Interviewer: The target is a DUF4162 domain-containing protein from an unclassified Exiguobacterium.

Target sequence: MLFLDEPTTGLDPVSRIEIWNEVRRLNEEFGTTIFLTTQYLEEADELADRIAIINHGKIVSEGTAEALKRLVGGETIAMTFHSNQEAAAAAALFGHAATGQHVAFELVDHTLMEVVRQLDERSLQPERLTVKQPSLDDVFLKVTGESYEGGVPDVD

Starting minibinder: SESEQEELPFESREDAIEFGKENAKPKSIVVVINFDGTIVFAFDLGKGRLLVILDDKAFLFREQ

A model of the two together, with the target as the first chain:
């Protein structure tokens, strides 16, 4: 069993990736069981079979990366329009508000194809459209923002 | 939905760590994301069970 305490802290990105590859090699080729601590969410996402998140001396969440990501919800659509007016019209169509030329919301009540079709029917053509999957960064924001007893909301 | 949590009694932190080492599933990677420098150990016991030793307390999590 191998214990690694913040093994990539202070390393450049190339050296960090090299350490990650060695950890995977020890685990996959030699069957080594590994316990690793980190402050880098990407490191957990790259390496972990199981994750625990410690904050303020407490275990705030645990599970697989996939199970934790499911706590955030589904896919998010993000669009940029040519004008604030187009963005506002597009956002209002789905019950949301624009931020300048930008519209983003979770795909809960509509599929991507339904959103695209309704926009096209109204001649609302986004300049850019992306779909984002939940990440561990999103998990951390949800868990720490929702567990804070001070009325600090997780709005985004 | 979420994992169930149970506090397990051990006489000492060292006893809990020894239990974790003896019962850890082979070929697993457990990562702890720790922002406050709290002393922590974690062991994947298999079958969706995670043992987390936080300071002097041990918690068993079981994925449902």
């Amino acid at each position: 069993m191998l214990f690694l305490d913040e093994p990539t802290t202070g390393l450049d990105p190339v050296s960090r990736i090299e350490i990650w590859n060695e950890v995977r090699r020890l685990n996959e080729e030699f069957g080594t069981t590994i316990f690793l601590t980190t402050q880098y969410l990407e490191e957990a996402d790259e390496l972990a079979d199981r994750i625990a998140i410690i904050n303020h001396g407490k275990i705030v969440s645990e599970g697989t990366a996939e199970a934790l990501k499911r706590l955030v919800g589904g896919e998010t659509i993000a669009m940029t329009f040519h004008s604030n007016q187009e963005a506002a019209a597009a956002a209002a169509l789905f019950g949301h508000a624009a931020t300048g030329q930008h519209v983003a919301f979770e795909l809960v009540d509509h599929t991507l194809m339904e959103v695209v079709r309704q926009l096209d029917e109204r001649s609302l053509q986004p300049e850019r459209l992306t779909v984002k999957q939940p990440s561990l960064d999103d998990v951390f924001l949800k868990v720490t923002g929702e567990s804070y007893e001070g009325g600090v909301p997780d709005v985004d | 939905s979420e994992s169930e949590q149970e506090e397990l009694p051990f006489e000492s932190r060292e006893d809990a760590i020894e239990f974790g080492k003896e019962n850890a599933k082979p070929k697993s990677i457990v990562v702890v994301i720790n922002f406050d420098g709290t002393i922590v150990f974690a062991f994947d016991l298999g079958k969706g069970r995670l043992l987390v030793i936080l300071d002097d307390k041990a918690f068993l999590f079981r994925e449902q």

Designer: All structures and binding effects here are computed predictions, not measurements.

Interviewer: What does Val31Trp do in the binder's second strand?

Designer: It comes out behind in the prediction. Valine sits against the target's Leu36, Ala44 and Ala48. Tryptophan keeps those contacts and the backbone hydrogen bonds, and also reaches Thr38, Glu43 and Leu47, but its ring may be too bulky to fit comfortably.

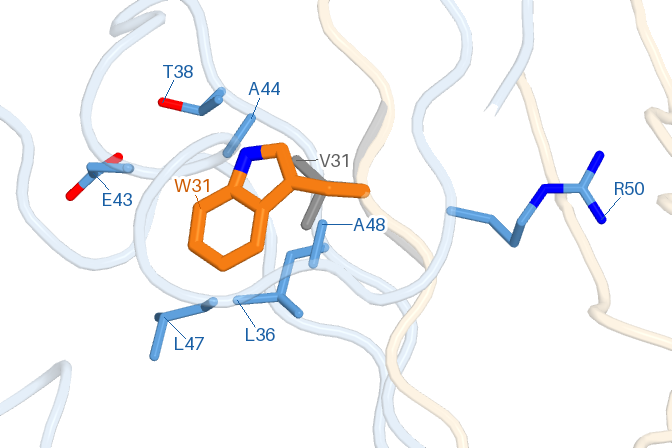
Val31Trp near the target's Leu36, Ala44 and Ala48, with the old side chain gray, the new one orange and target residues blue. In every panel, a dashed line is a polar contact in that particular model; a bond that most other predictions lack is treated as absent in the text.

Interviewer: And next door, Val30Glu?

Designer: Predicted binding is reduced. The backbone still bonds to the target's Ile34 and Leu36, but the binder shifts. Glutamate favors strands less than valine, and its charge may be awkward here.

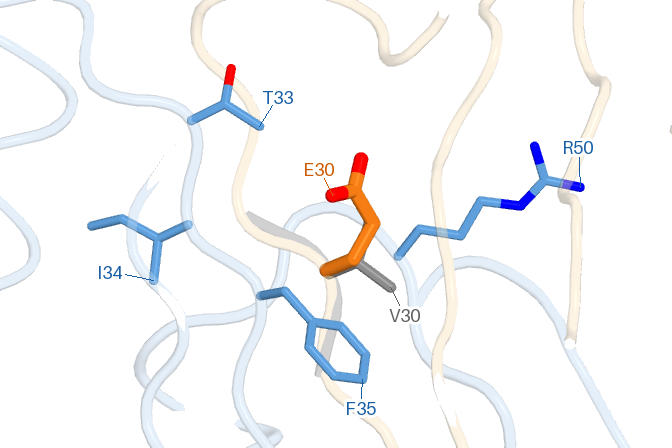
Val30Glu beside the target's Ile34 and Phe35.

Interviewer: What about Phe35Lys, in the binder loop after that strand?

Designer: It scores above the starting design and becomes the running best. Phenylalanine touches the target's Gln39 and Phe140; lysine keeps only Gln39. The binder shifts, and the backbone of its Lys27 gains a hydrogen bond to the target's Asn27. The benefit may come from that repositioning, or from a polar side chain suiting this loop.

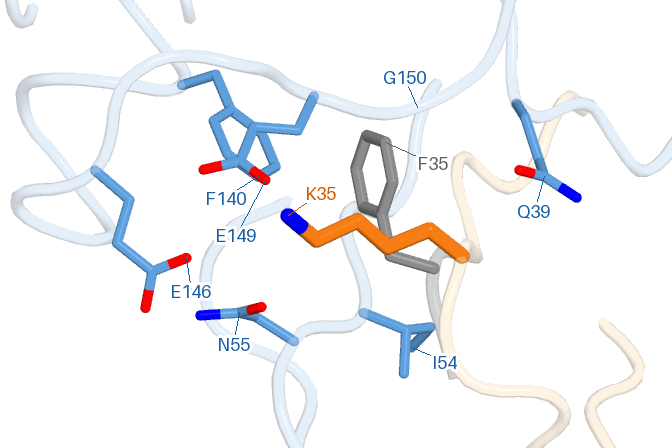
Phe35Lys with the target's Gln39 and Phe140.

Interviewer: How does Phe41Ala fare in the binder's third strand?

Designer: It falls far behind the running best, and the prediction cannot place the binder reliably. The original ring rests on the target's Phe3, an aromatic contact that alanine's methyl group presumably cannot replace.

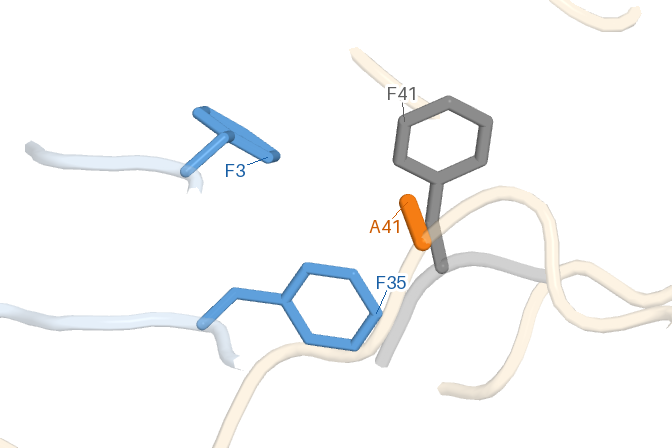
Phe41Ala laid onto the earlier design's pose, near the target's Phe3 and Phe35.

Interviewer: And the neighboring edit, Ala42Val?

Designer: It is predicted to destabilize the complex greatly. Both side chains touch the target's Phe35, but with valine the binder loses contacts elsewhere: Val30 with Phe35, Leu54 with Ile54, and Lys27's bond to Asn27. The extra bulk may push the surfaces apart.

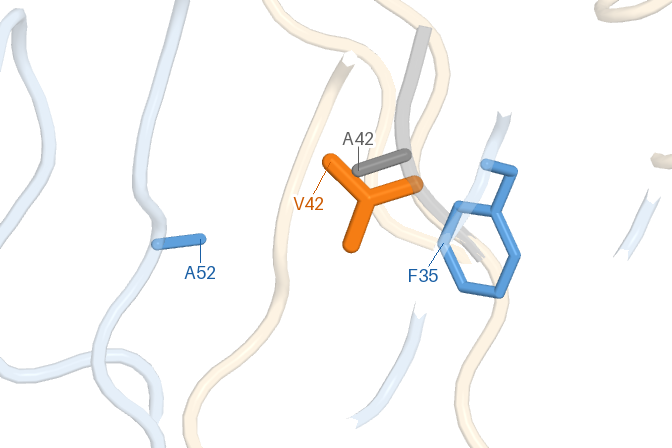
Ala42Val beside the target's Phe35 and Ala52.

Interviewer: What happens with Asn34Asp, at the end of the second strand?

Designer: Predicted binding is improved, so it joins Phe35Lys in the running best. Either residue bonds through its backbone to the target's Thr38 and touches Ile54. The binder actually gives up Asp36's bond to Gly57 and Leu54's contact with Ile54, so the contacts don't explain the gain.

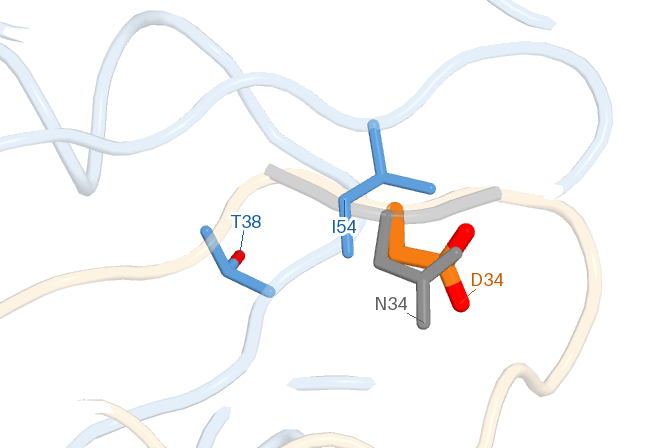
Asn34Asp with the target's Thr38 and Ile54.

Interviewer: What of Thr38Ser, in a binder loop?

Designer: This variant scores far below the running best. Threonine only grazes the target's Ile54 and Gly57, and serine just Ile54. That hardly accounts for the drop; perhaps threonine's methyl helps shape the loop.

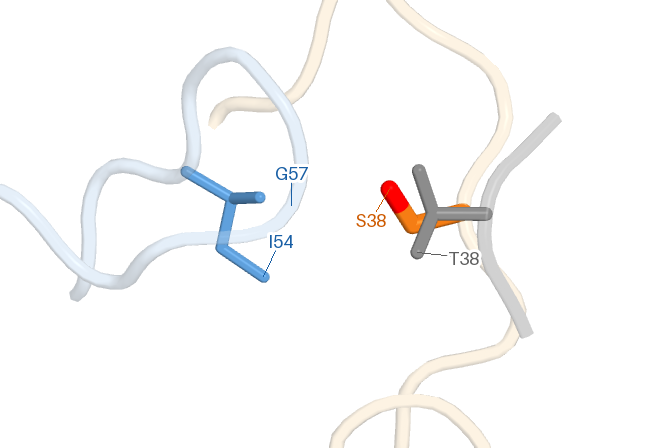
Thr38Ser near the target's Ile54 and Gly57.

Interviewer: And Leu54Gly in the binder's fourth strand?

Designer: Predicted binding is sharply reduced. Leucine lies against the target's Ile59, while glycine makes no consistent contact. The binder's Gln5 picks up Ile59, but its Ser3 loses a hydrogen bond to Glu62. Glycine probably both leaves a hydrophobic gap and loosens the strand.

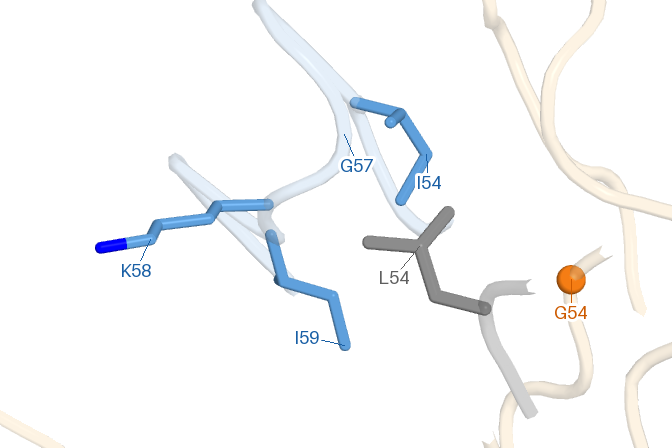
Leu54Gly near the target's Ile54 and Ile59.

Interviewer: Where does Ile29Leu, in the second strand, land?

Designer: Predicted binding is essentially unchanged, and isoleucine stays. Leucine keeps the target's Asn27, Ile34 and Leu47, along with the backbone bonds to Asp49 and Arg50. It loses Ala48, and the binder's Lys25 loses its bond to Thr33, but either hydrophobic shape seems acceptable.

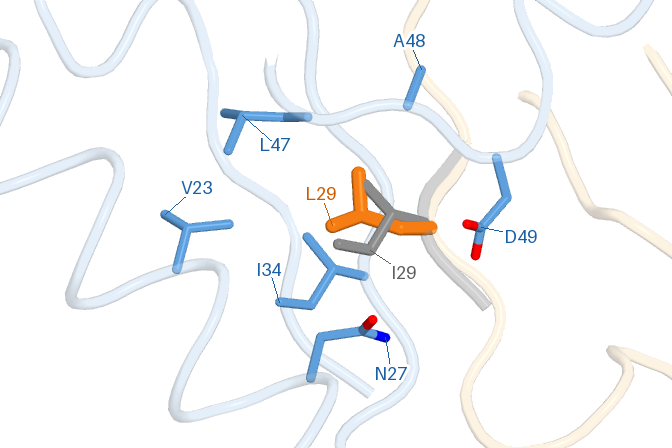
Ile29Leu among the target's Asn27, Ile34, Leu47 and Ala48.

Interviewer: What does Phe61Tyr do in the binder's fifth strand?

Designer: It comes out far behind in the prediction. Both rings contact the target's Ile59 and Glu62, though the binder's Lys27 loses its bond to Asn27. The added hydroxyl might be hard to accommodate, but the contacts give no clear reason.

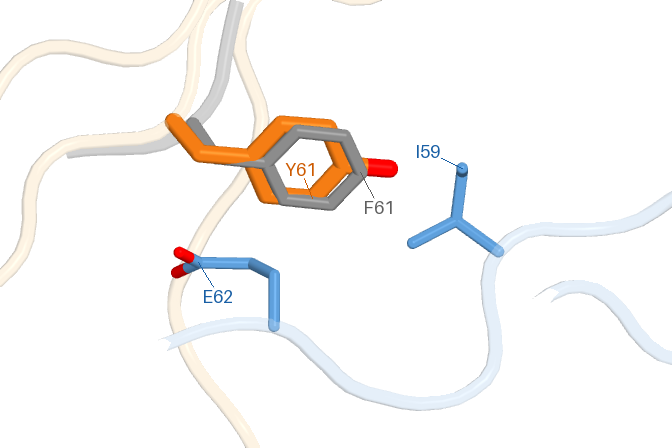
Phe61Tyr beside the target's Ile59 and Glu62.

Interviewer: And Pro26Thr, in the loop before the second strand?

Designer: It scores about level with the running best, which keeps proline. Both residues merely brush the target's Thr33, so little seems to depend on this side chain.

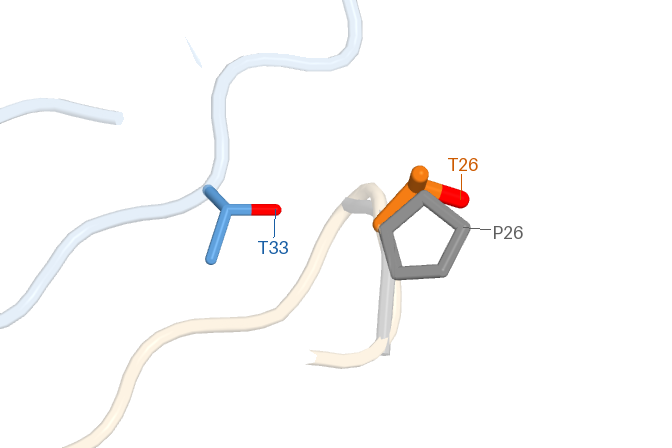
Pro26Thr near the target's Thr33.

Interviewer: Back in the fifth strand, how about Phe59Met?

Designer: The prediction puts it far behind. Methionine still touches the target's Ile59, but other binder contacts rearrange: Val32 loses Ile54, Ile33 trades Tyr148 for Phe140, and Lys35 also reaches Phe140. A flexible chain may support this surface less well than a rigid ring.

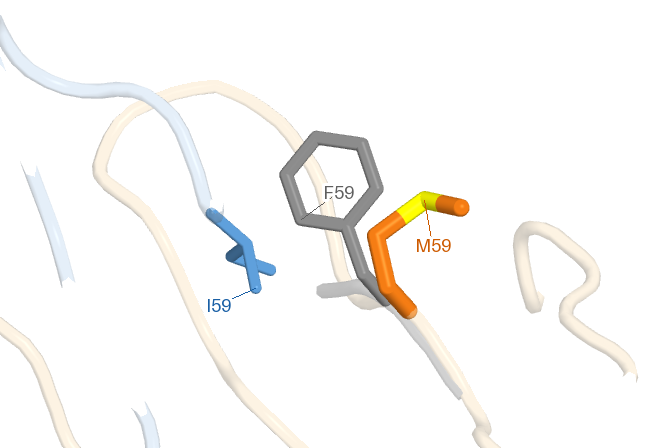
Phe59Met against the target's Ile59.

Interviewer: What follows from Ile33Pro in the second strand?

Designer: It is predicted to destabilize the complex severely. Isoleucine nestles among the target's Leu41, Ala44, Ile51, Ile53 and Tyr148, with backbone bonds to Ala52 and Ile54. Proline loses both bonds, as well as Ala44 and Ile53. With no amide hydrogen and a constrained backbone, it likely breaks the strand pairing.

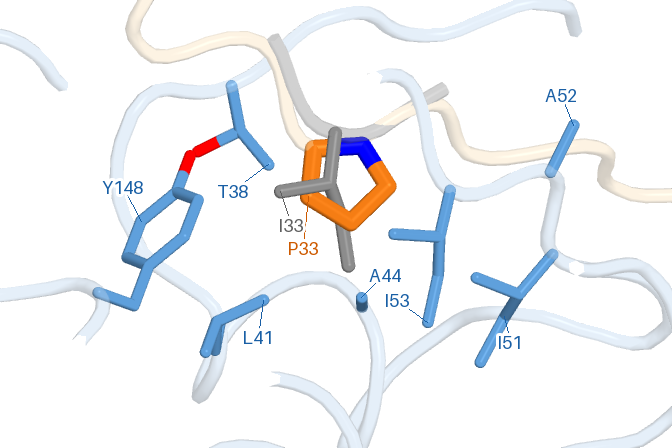
Ile33Pro among the target's Leu41, Ile51, Ala52 and Tyr148.

Interviewer: And Leu50Glu in the fourth strand?

Designer: It scores far below the running best, with no dependable binding arrangement. Leucine lies against the target's Arg50 and Glu62. Glutamate could in principle pair with the arginine, but lost nonpolar packing and repulsion from Glu62 may outweigh that.

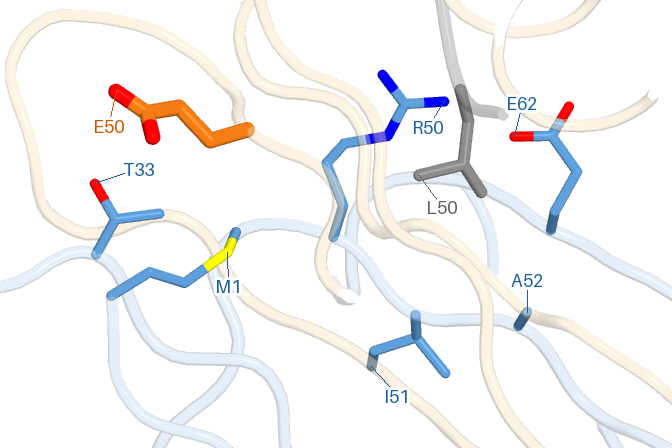
Leu50Glu laid onto the earlier design's pose, near the target's Arg50 and Glu62.

Interviewer: How does Val40Leu go in the third strand?

Designer: Predicted binding is greatly reduced. Valine touches the target's Ile54. With leucine the binder docks differently, and this residue instead makes a backbone hydrogen bond to Arg50. The longer side chain may not fit the original arrangement.

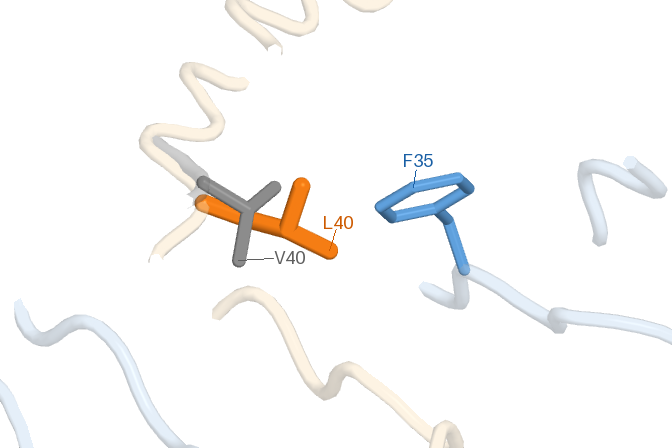
Val40Leu with the old binder laid onto the new pose, near the target's Phe35.

Interviewer: What about Ser3Gln, near the binder's N-terminus?

Designer: That comes out behind in the prediction. Serine hydrogen-bonds to the target's Glu62, whereas glutamine leans on that residue and bonds to its backbone. The short hydroxyl may offer better geometry.

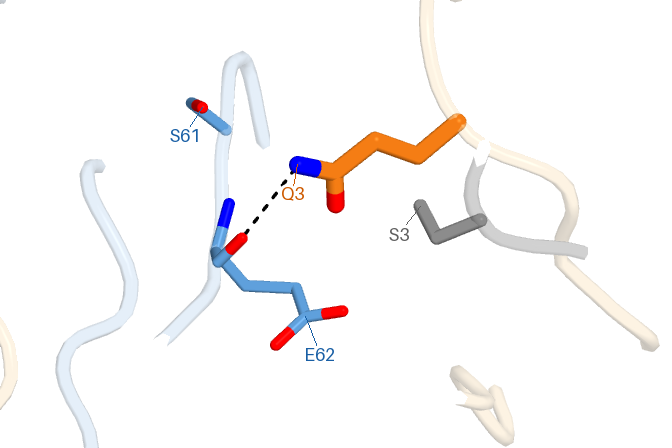
Ser3Gln beside the target's Ser61 and Glu62.

Interviewer: And Ala42Val, now with Asn34Asp in place?

Designer: Again it scores far below the running best. Valine touches the target's Ala52 as well as Phe35, and the binder's Asp44 gains a salt bridge to Arg50. However, its Lys27 loses the bond to Asn27, Lys35 trades Gln39 for Phe140, and Leu54 leaves Ile59. Crowding plausibly explains both results at this position.

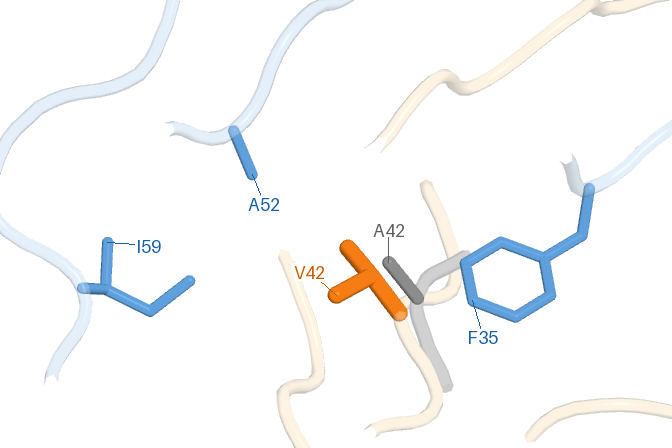
Ala42Val with the target's Phe35, Ala52 and Ile59.

Interviewer: Which design is best overall?

Designer: The one carrying Phe35Lys+Asn34Asp. It comes out far ahead of the start in the prediction, with a confidently modelled interface.

Final sequence: SESEQEELPFESREDAIEFGKENAKPKSIVVVIDKDGTIVFAFDLGKGRLLVILDDKAFLFREQ

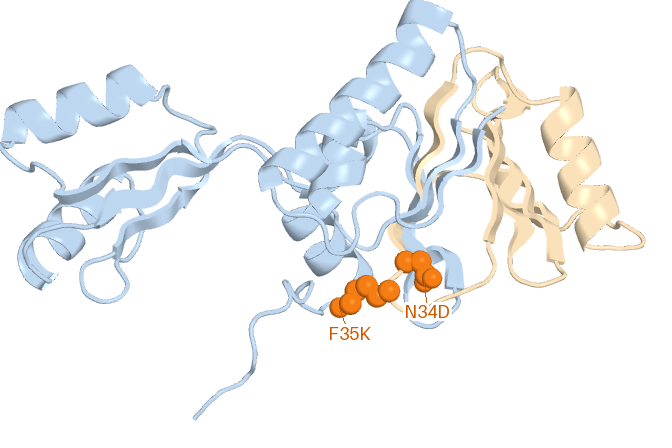
The final complex, with the target pale blue, the binder pale orange and the side chains that differ from the start as orange spheres.

Interviewer: So what does this target want from a binder?

Designer: The predictions favor a strand, binder residues 28 to 34, that pairs with the target's backbone on both sides: Ile34 to Thr38 on one, Asp49 to Ile54 on the other. It does well with moderately sized hydrophobic side chains: isoleucine or leucine at 29, valine at 30 and 31, and isoleucine at 33. At its end, Asp34 and Lys35 are preferred.

Around that strand, they favor the binder's Phe41 against the target's Phe3, a small Ala42 against Phe35, and Val40 against Ile54. The target's Ile59 is best covered by the binder's Leu54, Phe59 and Phe61, and its Glu62 met by Leu50 and Ser3. Threonine is also worth keeping at binder position 38.

They disfavor proline in the pairing strand, glutamate at binder positions 30 and 50, extra bulk at 31, 40 and 42, and trimming 41 or 54. Even similar side chains fare badly at 59 and 61, and extra contacts alone do not mean better predicted binding.